Designing an antibody Fv against a betaproteobacterial site-specific integrase

This site on a site-specific integrase from Betaproteobacteria poses a mixed chemical problem. Hydrophobic side chains on helices lie beside a polar loop that offers exposed backbone and both positive and negative charge, and an antibody Fv has to accommodate both surfaces at once. All structures and changes in binding described here come from computational prediction, with no laboratory measurement.

Target sequence: MTPLRQQMVDAMQVRGLAVRTQQTYVDALARMAKYYGRSPAQLDAAQIEAYMLHLSKDLRRSFSTINQVSSASRFLFRHVLD

Starting Fv: VH: QVQLVQSGAEVQKPGASVKVSCKASGYTFSESSINWVRQATGQGLEWMGWMDNFMGVIGYAQKFQGRVTLTRNTSISTAYMELTSLRSEDTAVYYCATVYRDYKRGKEDEYYWGQGTLVTVSS VL: DIQLTQSPSSLSASVGDSVTITCRASQGIGRYLAWYQQRPGKVPEVLIYAASRLESGVPSRFSGSGSGTDFTLTISSLQPEDVATYYCQKDGYGPFTFGQGTRLEIK

This is the structural model for those sequences.
């Protein structure tokens, strides 16, 4: 596990996020990273919004799935990177 | 300054494997991804795959699926590409490359390439 | 994987000319396209990213345009140092496929 990925896990645990929520955030960020071929740490807000639009428009994913990306991204940038 | 330094040239026989290293410096390795690209002599560029150093997520080009393995060692800021079942058509210069955005600056992608590693496959 | 097809495969032009190289994607890629220059014996260097944004330090005679499936690189007022092979690459999201390249020579 990378130091930065470990920092994210630690931040979620310290804030008392449920284990299922932690896995949901990690999975959402991993899928976004796979889509872009870039670290989530290297993405900006416009890219994250474009990915959420892609999930909605092209992949027809649920509102819940799109919200997972939004929540995980805000957590990453607010508590791990910022 | 950001720098990607690759391991030296390799000569291999058909059927063998090769592992090329790419050591990064001048930026936070764990916040980036490394792409691997090859170029046979006199030929075009061919994207092989990438690895995200933060999450460890990997994407491979279809052509190389099953023969290429990407790994990293974050403690020494080094990425690796291993290509197996080598054939003569795998003779090429292999590059690592990154697109890096310093999030503290917030805006512009910066592109860096390693110097290339010649891998020669001959019988 | 997405395929990128460049036209022409090679071209020859004079100093001072303007040339256009096209890149066509097999499916829509928005503005996620980069252009690279590879001079003989050198590593590739990015010229343009996000279809039209000039990389720092790249002369303004280079410009890019397009979105969706059709993209162009324009080099105005060719200089002798522009002898190179030019590649488009899908960027932004994977796969990061390259076009086959366009070889530019100066007459």
């Amino acid at each position: 596990m990378t130091p930065l990925r470990q920092q994210m896990v630690d931040a979620m645990q310290v804030r008392g996020l449920a284990v299922r929520t932690q896995q949901t955030y990690v999975d959402a960020l991993a899928r976004m990273a796979k889509y872009y071929g870039r670290s989530p740490a290297q993405l900006d807000a416009a890219q994250i919004e474009a990915y959420m639009l892609h999930l909605s428009k092209d992949l027809r994913r649920s509102f819940s799935t799109i919200n997972q990306v939004s929540s995980a991204s805000r957590f990453l940038f607010r508590h791990v990177l910022d | 300054q950001v720098q990607l330094v690759q391991s030296g040239a390799e000569v291999q026989k058909p059927g063998a494997s090769v592992k090329v290293s790419c050591k990064a410096s001048g930026y936070t390795f764990s916040e980036s991804s490394i792409n691997w690209v090859r170029q046979a002599t006199g030929q075009g560029l061919e994207w092989m795959g990438w690895m995200d150093n933060f999450m460890g997520v990997i994407g491979y080009a279809q052509k190389f699926q099953g023969r290429v393995t990407l790994t990293r060692n974050t403690s020494i800021s080094t990425a690796y590409m291993e290509l197996t079942s080598l054939r003569s058509e795998d003779t090429a210069v292999y590059y690592c490359a990154t697109v890096y955005r310093d999030y503290k600056r917030g805006k512009e992608d910066e592109y860096y390439w390693g110097q290339g590693t010649l891998v020669t496959v001959s019988s | 994987d997405i395929q990128l097809t460049q036209s022409p495969s090679s071209l020859s032009a004079s100093v001072g000319d303007s040339v256009t190289i096209t890149c066509r994607a097999s499916q829509g890629i928005g503005r996620y396209l980069a252009w690279y220059q590879q001079r003989p014996g050198k590593v590739p260097e990015v010229l343009i990213y996000a279809a039209s944004r000039l990389e720092s330090g790249v002369p303004s005679r280079f410009s890019g345009s397009g979105s969706g499936t059709d993209f162009t690189l324009t080099i105005s007022s060719l200089q002798p140092e522009d002898v190179a092979t030019y590649y488009c690459q899908k960027d932004g999201y994977g796969p990061f496929t390259f076009g086959q390249g366009t070889r530019l020579e100066i007459k």

Numbering runs sequentially along each chain rather than by an antibody scheme. Binder residues are marked VH or VL, and unmarked residues belong to the target. Each variant is made from, and compared with, the template, meaning the best design so far.

The first variant changes VL F to E at position 96, and predicted binding is reduced. The CDR-L3 phenylalanine packs against target G37, whereas the variant cannot be placed reliably. A carboxylate is probably a poor neighbour for this stretch of bare backbone.

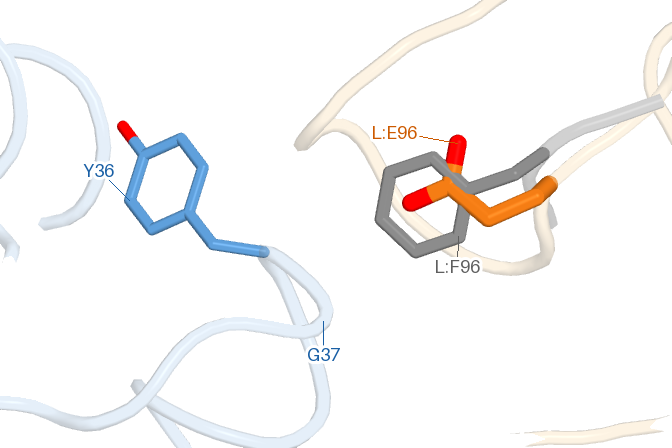
VL F to E at position 96 beside target Y36 and G37, with the old side chain gray, the new one orange and the target blue. The close-ups each come from a single predicted structure, whose polar contacts are dashed; some don't hold up in repeat predictions, and the text doesn't count them.

With VH S to Y at position 33, the modelled interface deteriorates. The CDR-H1 serine hydrogen-bonds to the backbone of G37. Tyrosine may be too large so close to the loop, although the resulting pose is too uncertain to show this.

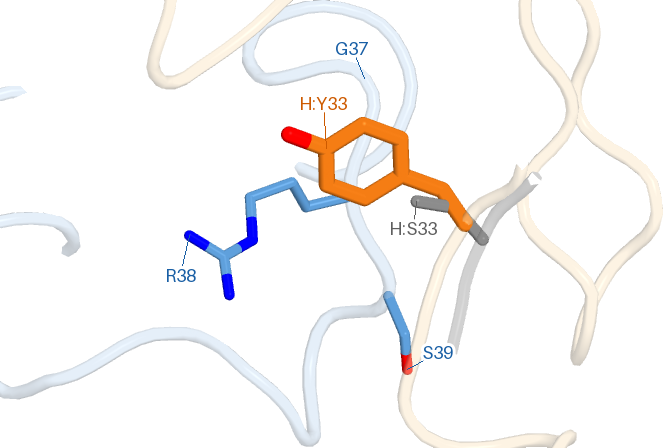
VH S to Y at position 33, laid onto the template's pose, with target G37, R38 and S39.

Combining VH F to T at position 54 with VH R to E at position 101 reduces predicted binding. In CDR-H2, VH F54 packs against L4, R5, P40 and L76. In CDR-H3, VH R101 forms a salt bridge with D44 and hydrogen bonds with Q42 and Q47. No dependable pose emerges, and either the smaller side chain or an acid facing D44 could be responsible.

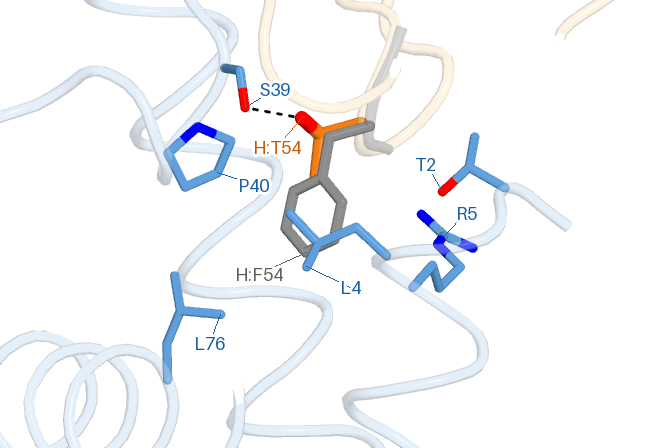
VH F to T at position 54 among target L4, R5, P40 and L76.

For VH S to D at position 30, the modelled interface improves. The serine only grazes L4, but aspartate packs against P3 and L4 and hydrogen-bonds to the L4 backbone, while VH E31 gives up its own L4 contact. Aspartate plausibly suits the start of this helix, where backbone NH groups lack partners. This variant becomes the template.

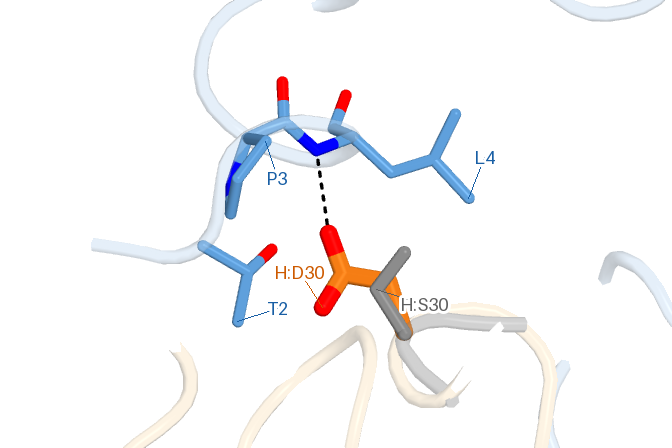
VH S to D at position 30 beside target T2, P3 and L4.

Pairing VH F to I at position 54 with VH Y to R at position 100 sharply reduces predicted binding, and the pose is uncertain. Isoleucine is hydrophobic but may not fill the space the ring occupies. Arginine replaces a tyrosine resting on Q42 and adds positive charge not far from R38, so the cause is ambiguous.

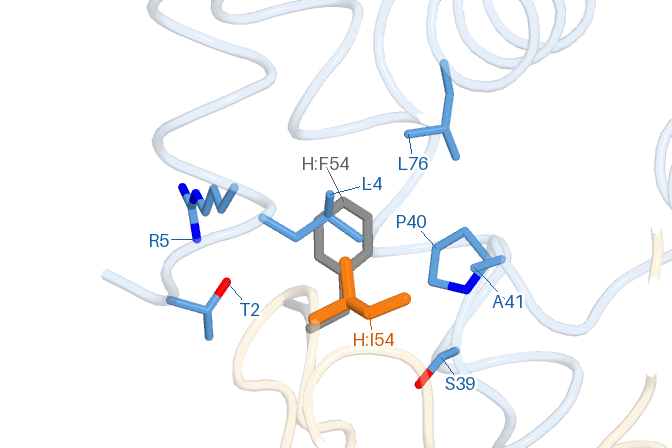
VH F to I at position 54 among target L4, R5, P40 and L76.

After VH D to Y at position 52, predicted binding is reduced. The aspartate lies against S39 and hydrogen-bonds to its backbone. The variant has no trustworthy pose, but a bulky ring seems unlikely to preserve that close polar fit.

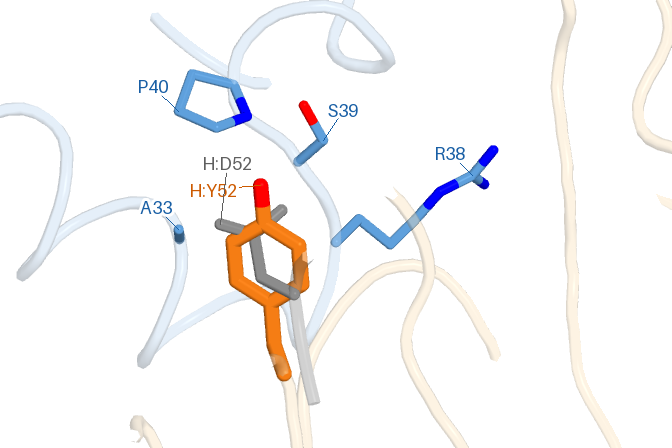
VH D to Y at position 52 near target A33, R38, S39 and P40.

The next variant changes VH W to D at position 50, D to N at 52, F to E at 54 and R to S at 101. The modelled interface deteriorates greatly, leaving no clear pose. Acids replace both the tryptophan lying over A33, K34 and G37 and the phenylalanine beside L4, and the charged partner of D44 is gone. The individual costs cannot be separated.

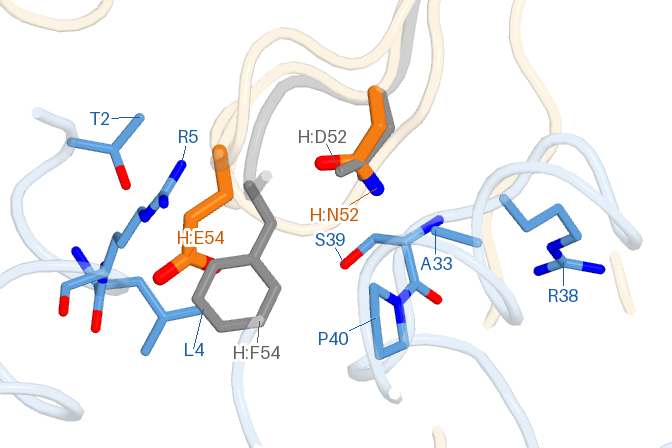
VH F to E at position 54 and D to N at 52, laid onto the template's pose, with target L4, R5, S39 and P40.

VH S to D at position 33, together with VH N to K at position 53, greatly reduces predicted binding. In this template the serine only brushes G37 and R38, and the asparagine brushes T2. These light contacts do not explain the loss, and the variant's placement is unreliable.

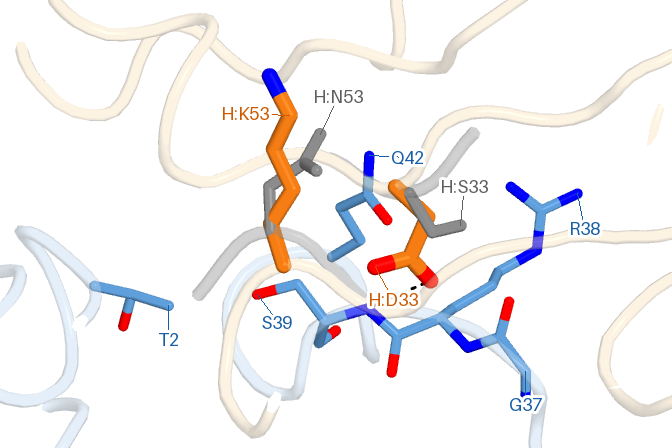
VH S to D at position 33 and N to K at 53, with target T2, G37 and R38.

With VH D to G at position 30, F to Q at 54 and V to I at 99, plus VL F to L at position 96, the modelled interface deteriorates badly. The mutations remove the aspartate bonded to L4 and the ring beside it, and reshape side chains resting on R38 and G37. Without a credible pose, no one of them can be singled out.

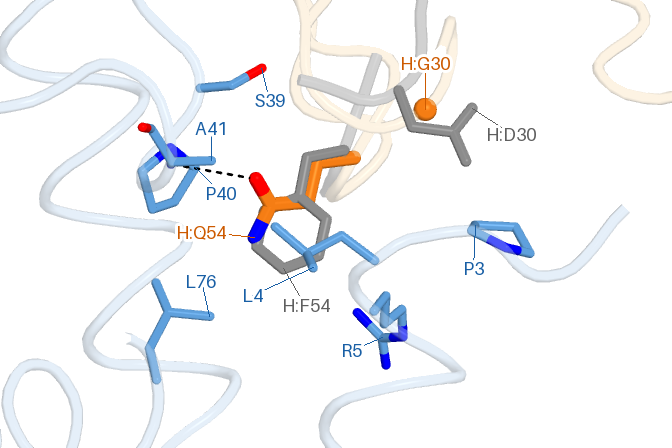
VH F to Q at position 54 and D to G at 30, with target P3, L4, R5, P40 and L76.

Changing VH E to S at position 31 and VL G to T at position 94 improves predicted binding. VH S31 no longer packs on A41, but its backbone now hydrogen-bonds to S39 as well as Q42. VL T94 keeps the backbone pairing with Y35 and adds a hydrogen bond to the K34 backbone. Either gain could matter, and both mutations enter the template.

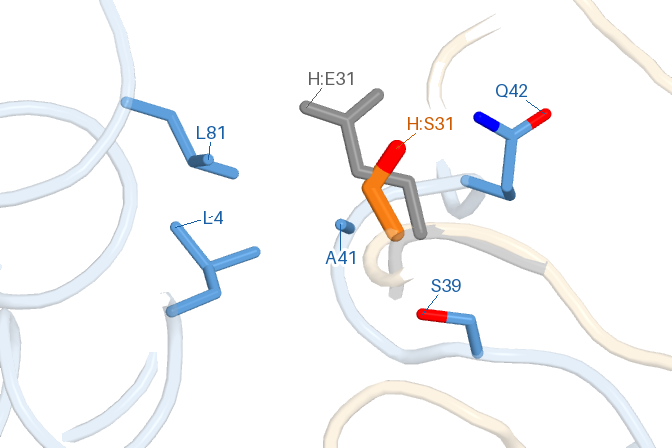
VH E to S at position 31 beside target S39, A41 and Q42.

When VH D to S at position 30 accompanies VH F to L at position 54, the modelled interface deteriorates. Serine loses the hydrogen bond to L4. Leucine still touches L4 and P40 but no longer packs against R5 or L76, which suggests that it covers this patch less well than the ring.

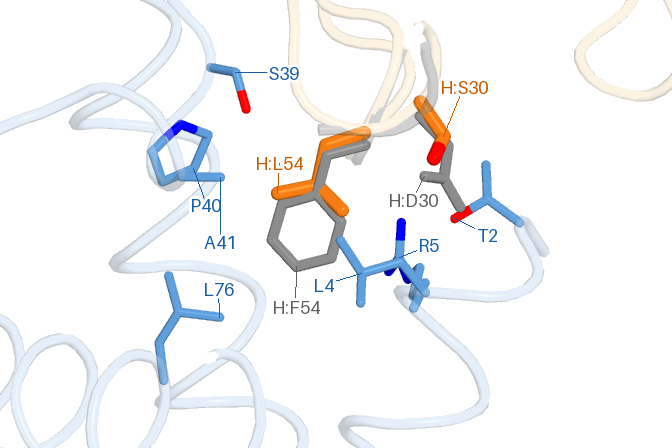
VH F to L at position 54 and D to S at 30, with target L4, R5, P40 and L76.

VL G to R at position 92 leaves predicted binding essentially unchanged. Glycine scarcely meets Y36, while arginine packs against Y35 and hydrogen-bonds to it, and VL Y93 gains a backbone bond there. However, VH W50 loses its packing on R38, VL Y93 its packing on Y36, and VL T94 its bond to K34. Gains and losses appear to cancel, and the template stays.

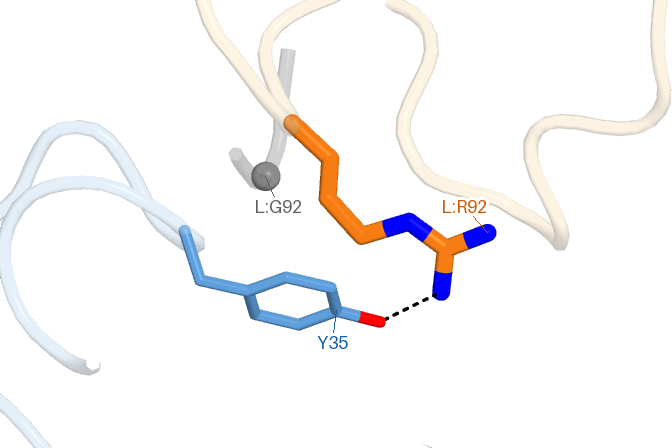
VL G to R at position 92 beside target Y35, with the old binder laid onto the new pose.

Another variant carries VH S to G at position 33, D to G at 52 and R to Y at 101, with VL G to D at position 92. Predicted binding is strongly reduced, and the pose is unresolved. Removing the side-chain bond to S39 and the salt bridge to D44 offers a likely explanation, though the other mutations may contribute.

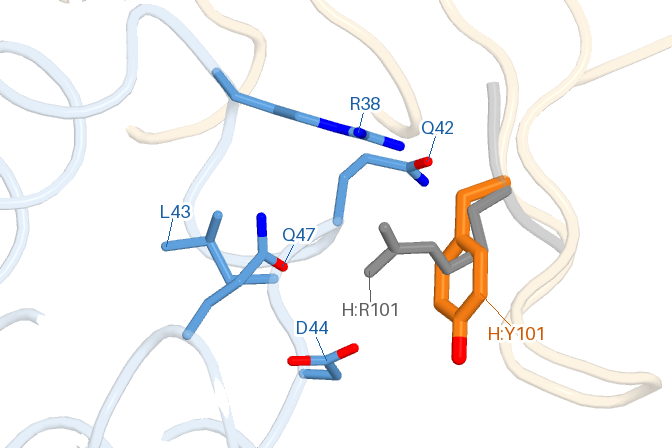
VH R to Y at position 101, laid onto the template's pose, with target R38, Q42, D44 and Q47.

With VL P to V at position 95 and VL F to K at position 96, the modelled interface improves. Neither residue at VL 95 contacts the target consistently. Lysine keeps the packing on G37 and adds a hydrogen bond to its backbone, as does VH W50, although packing on A33 and R38 is lost elsewhere. A donor for the G37 carbonyl would fit both this result and the earlier one with glutamate, but the valine could also help by altering the loop. Both are carried forward.

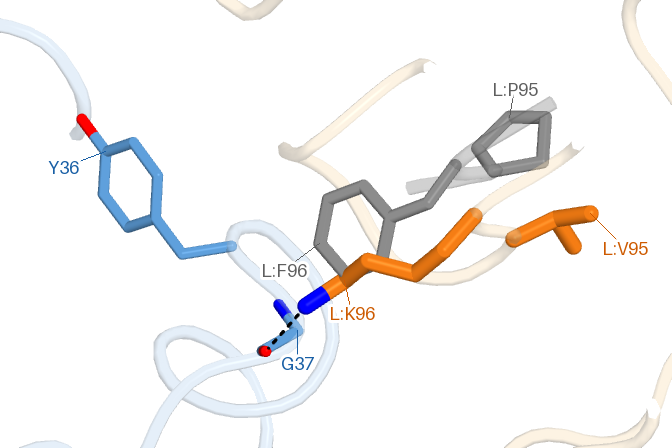
VL F to K at position 96 and P to V at 95, with target Y36 and G37.

For VH V to E at position 99 with VH Y to F at position 100, predicted binding is greatly reduced. Like valine, glutamate only skims R38 and Q42, and it is VL D91 that gains a salt bridge to R38. Phenylalanine largely loses the tyrosine's contact with Q42. VH S31 and VH S33 lose bonds to Q42 and S39, and VH W50 leaves K34. The new ion pair apparently cannot offset a looser grip on the loop.

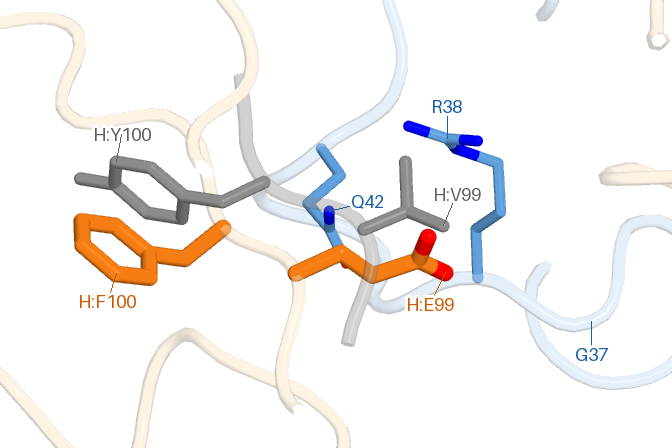
VH V to E at position 99 and Y to F at 100, with target G37, R38 and Q42.

VH N to I at position 53, combined with VL Y to G at position 93, improves the modelled interface. Isoleucine, like asparagine, makes only glancing contact with T2. Glycine gives up the ring's packing on Y35, and the backbone pairing shifts from Y36 to Y35. Contacts from VH D30 to T2 and from VH W50 and VL T94 to K34 also disappear, so the contacts do not account for the gain. The pair joins the template.

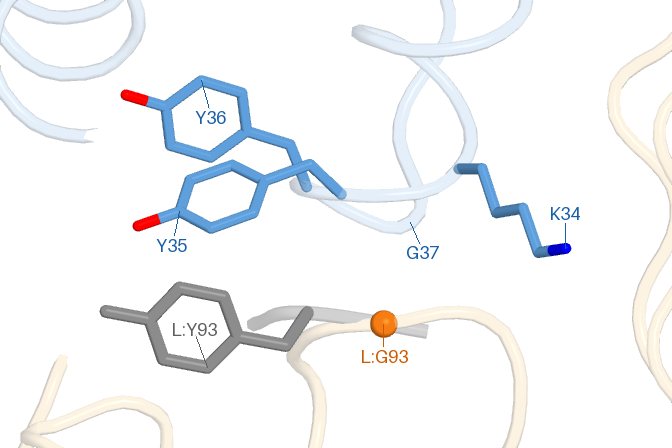
VL Y to G at position 93 beside target K34, Y35, Y36 and G37.

Mutating VH V to I at position 57, Y to L at 100 and R to K at 101, along with VL Y to F at position 32, improves predicted binding. VH I57 and VH L100 keep their predecessors' packing on A30 and K34 and on Q42, respectively. VH K101 retains the D44 salt bridge and Q47 hydrogen bond, and now lies along Q42, L43 and D44. VL F32 extends its packing from Y36 to Y35, VH D30 regains T2, and VH S31 adds a bond to Q42. A closer overall fit seems likely, and all four mutations are kept.

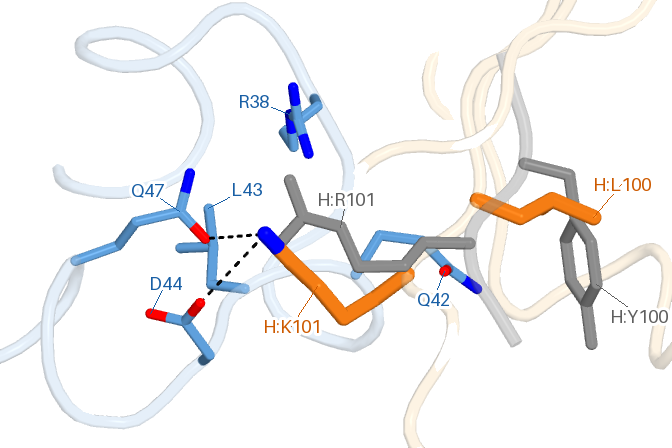
VH R to K at position 101 and Y to L at 100, with target Q42, L43, D44 and Q47.

This last variant is the best overall, with a confidently modelled interface and predicted binding far better than that of the starting Fv.

Final Fv: VH: QVQLVQSGAEVQKPGASVKVSCKASGYTFDSSSINWVRQATGQGLEWMGWMDIFMGIIGYAQKFQGRVTLTRNTSISTAYMELTSLRSEDTAVYYCATVLKDYKRGKEDEYYWGQGTLVTVSS VL: DIQLTQSPSSLSASVGDSVTITCRASQGIGRFLAWYQQRPGKVPEVLIYAASRLESGVPSRFSGSGSGTDFTLTISSLQPEDVATYYCQKDGGTVKTFGQGTRLEIK

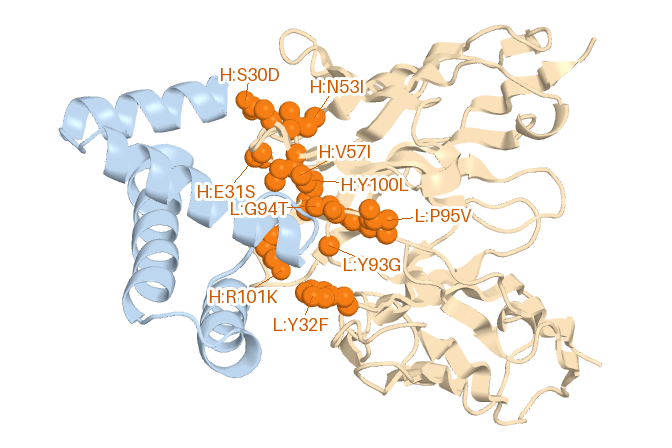
The final complex, with the target pale blue, the binder pale orange and side chains that differ from the start as orange spheres.

The predictions favor hydrophobic cover from CDR-H2, with VH F54 against L4, R5, P40 and L76, and VH M55 against V26, L29, A30 and P40. Every replacement of VH F54 fares worse, though always alongside other mutations. They also favor compact polar side chains facing the target's backbone: aspartate at VH 30 for L4, and aspartate at VH 52 with serines at VH 31 and 33 around S39 and Q42. In the final model, VH W50 and VL K96 donate hydrogen bonds to G37, a positive residue at VH 101 pairs with D44, VH D109 pairs with R38, and VL F32 covers Y35 and Y36.

The predictions most clearly disfavor tyrosine at VH 33 or 52 and glutamate at VL 96. Combined mutations also argue against giving up the charge at VH 101. New contacts made at the expense of existing ones, particularly those along the loop from G37 to D44, should not be expected to improve binding.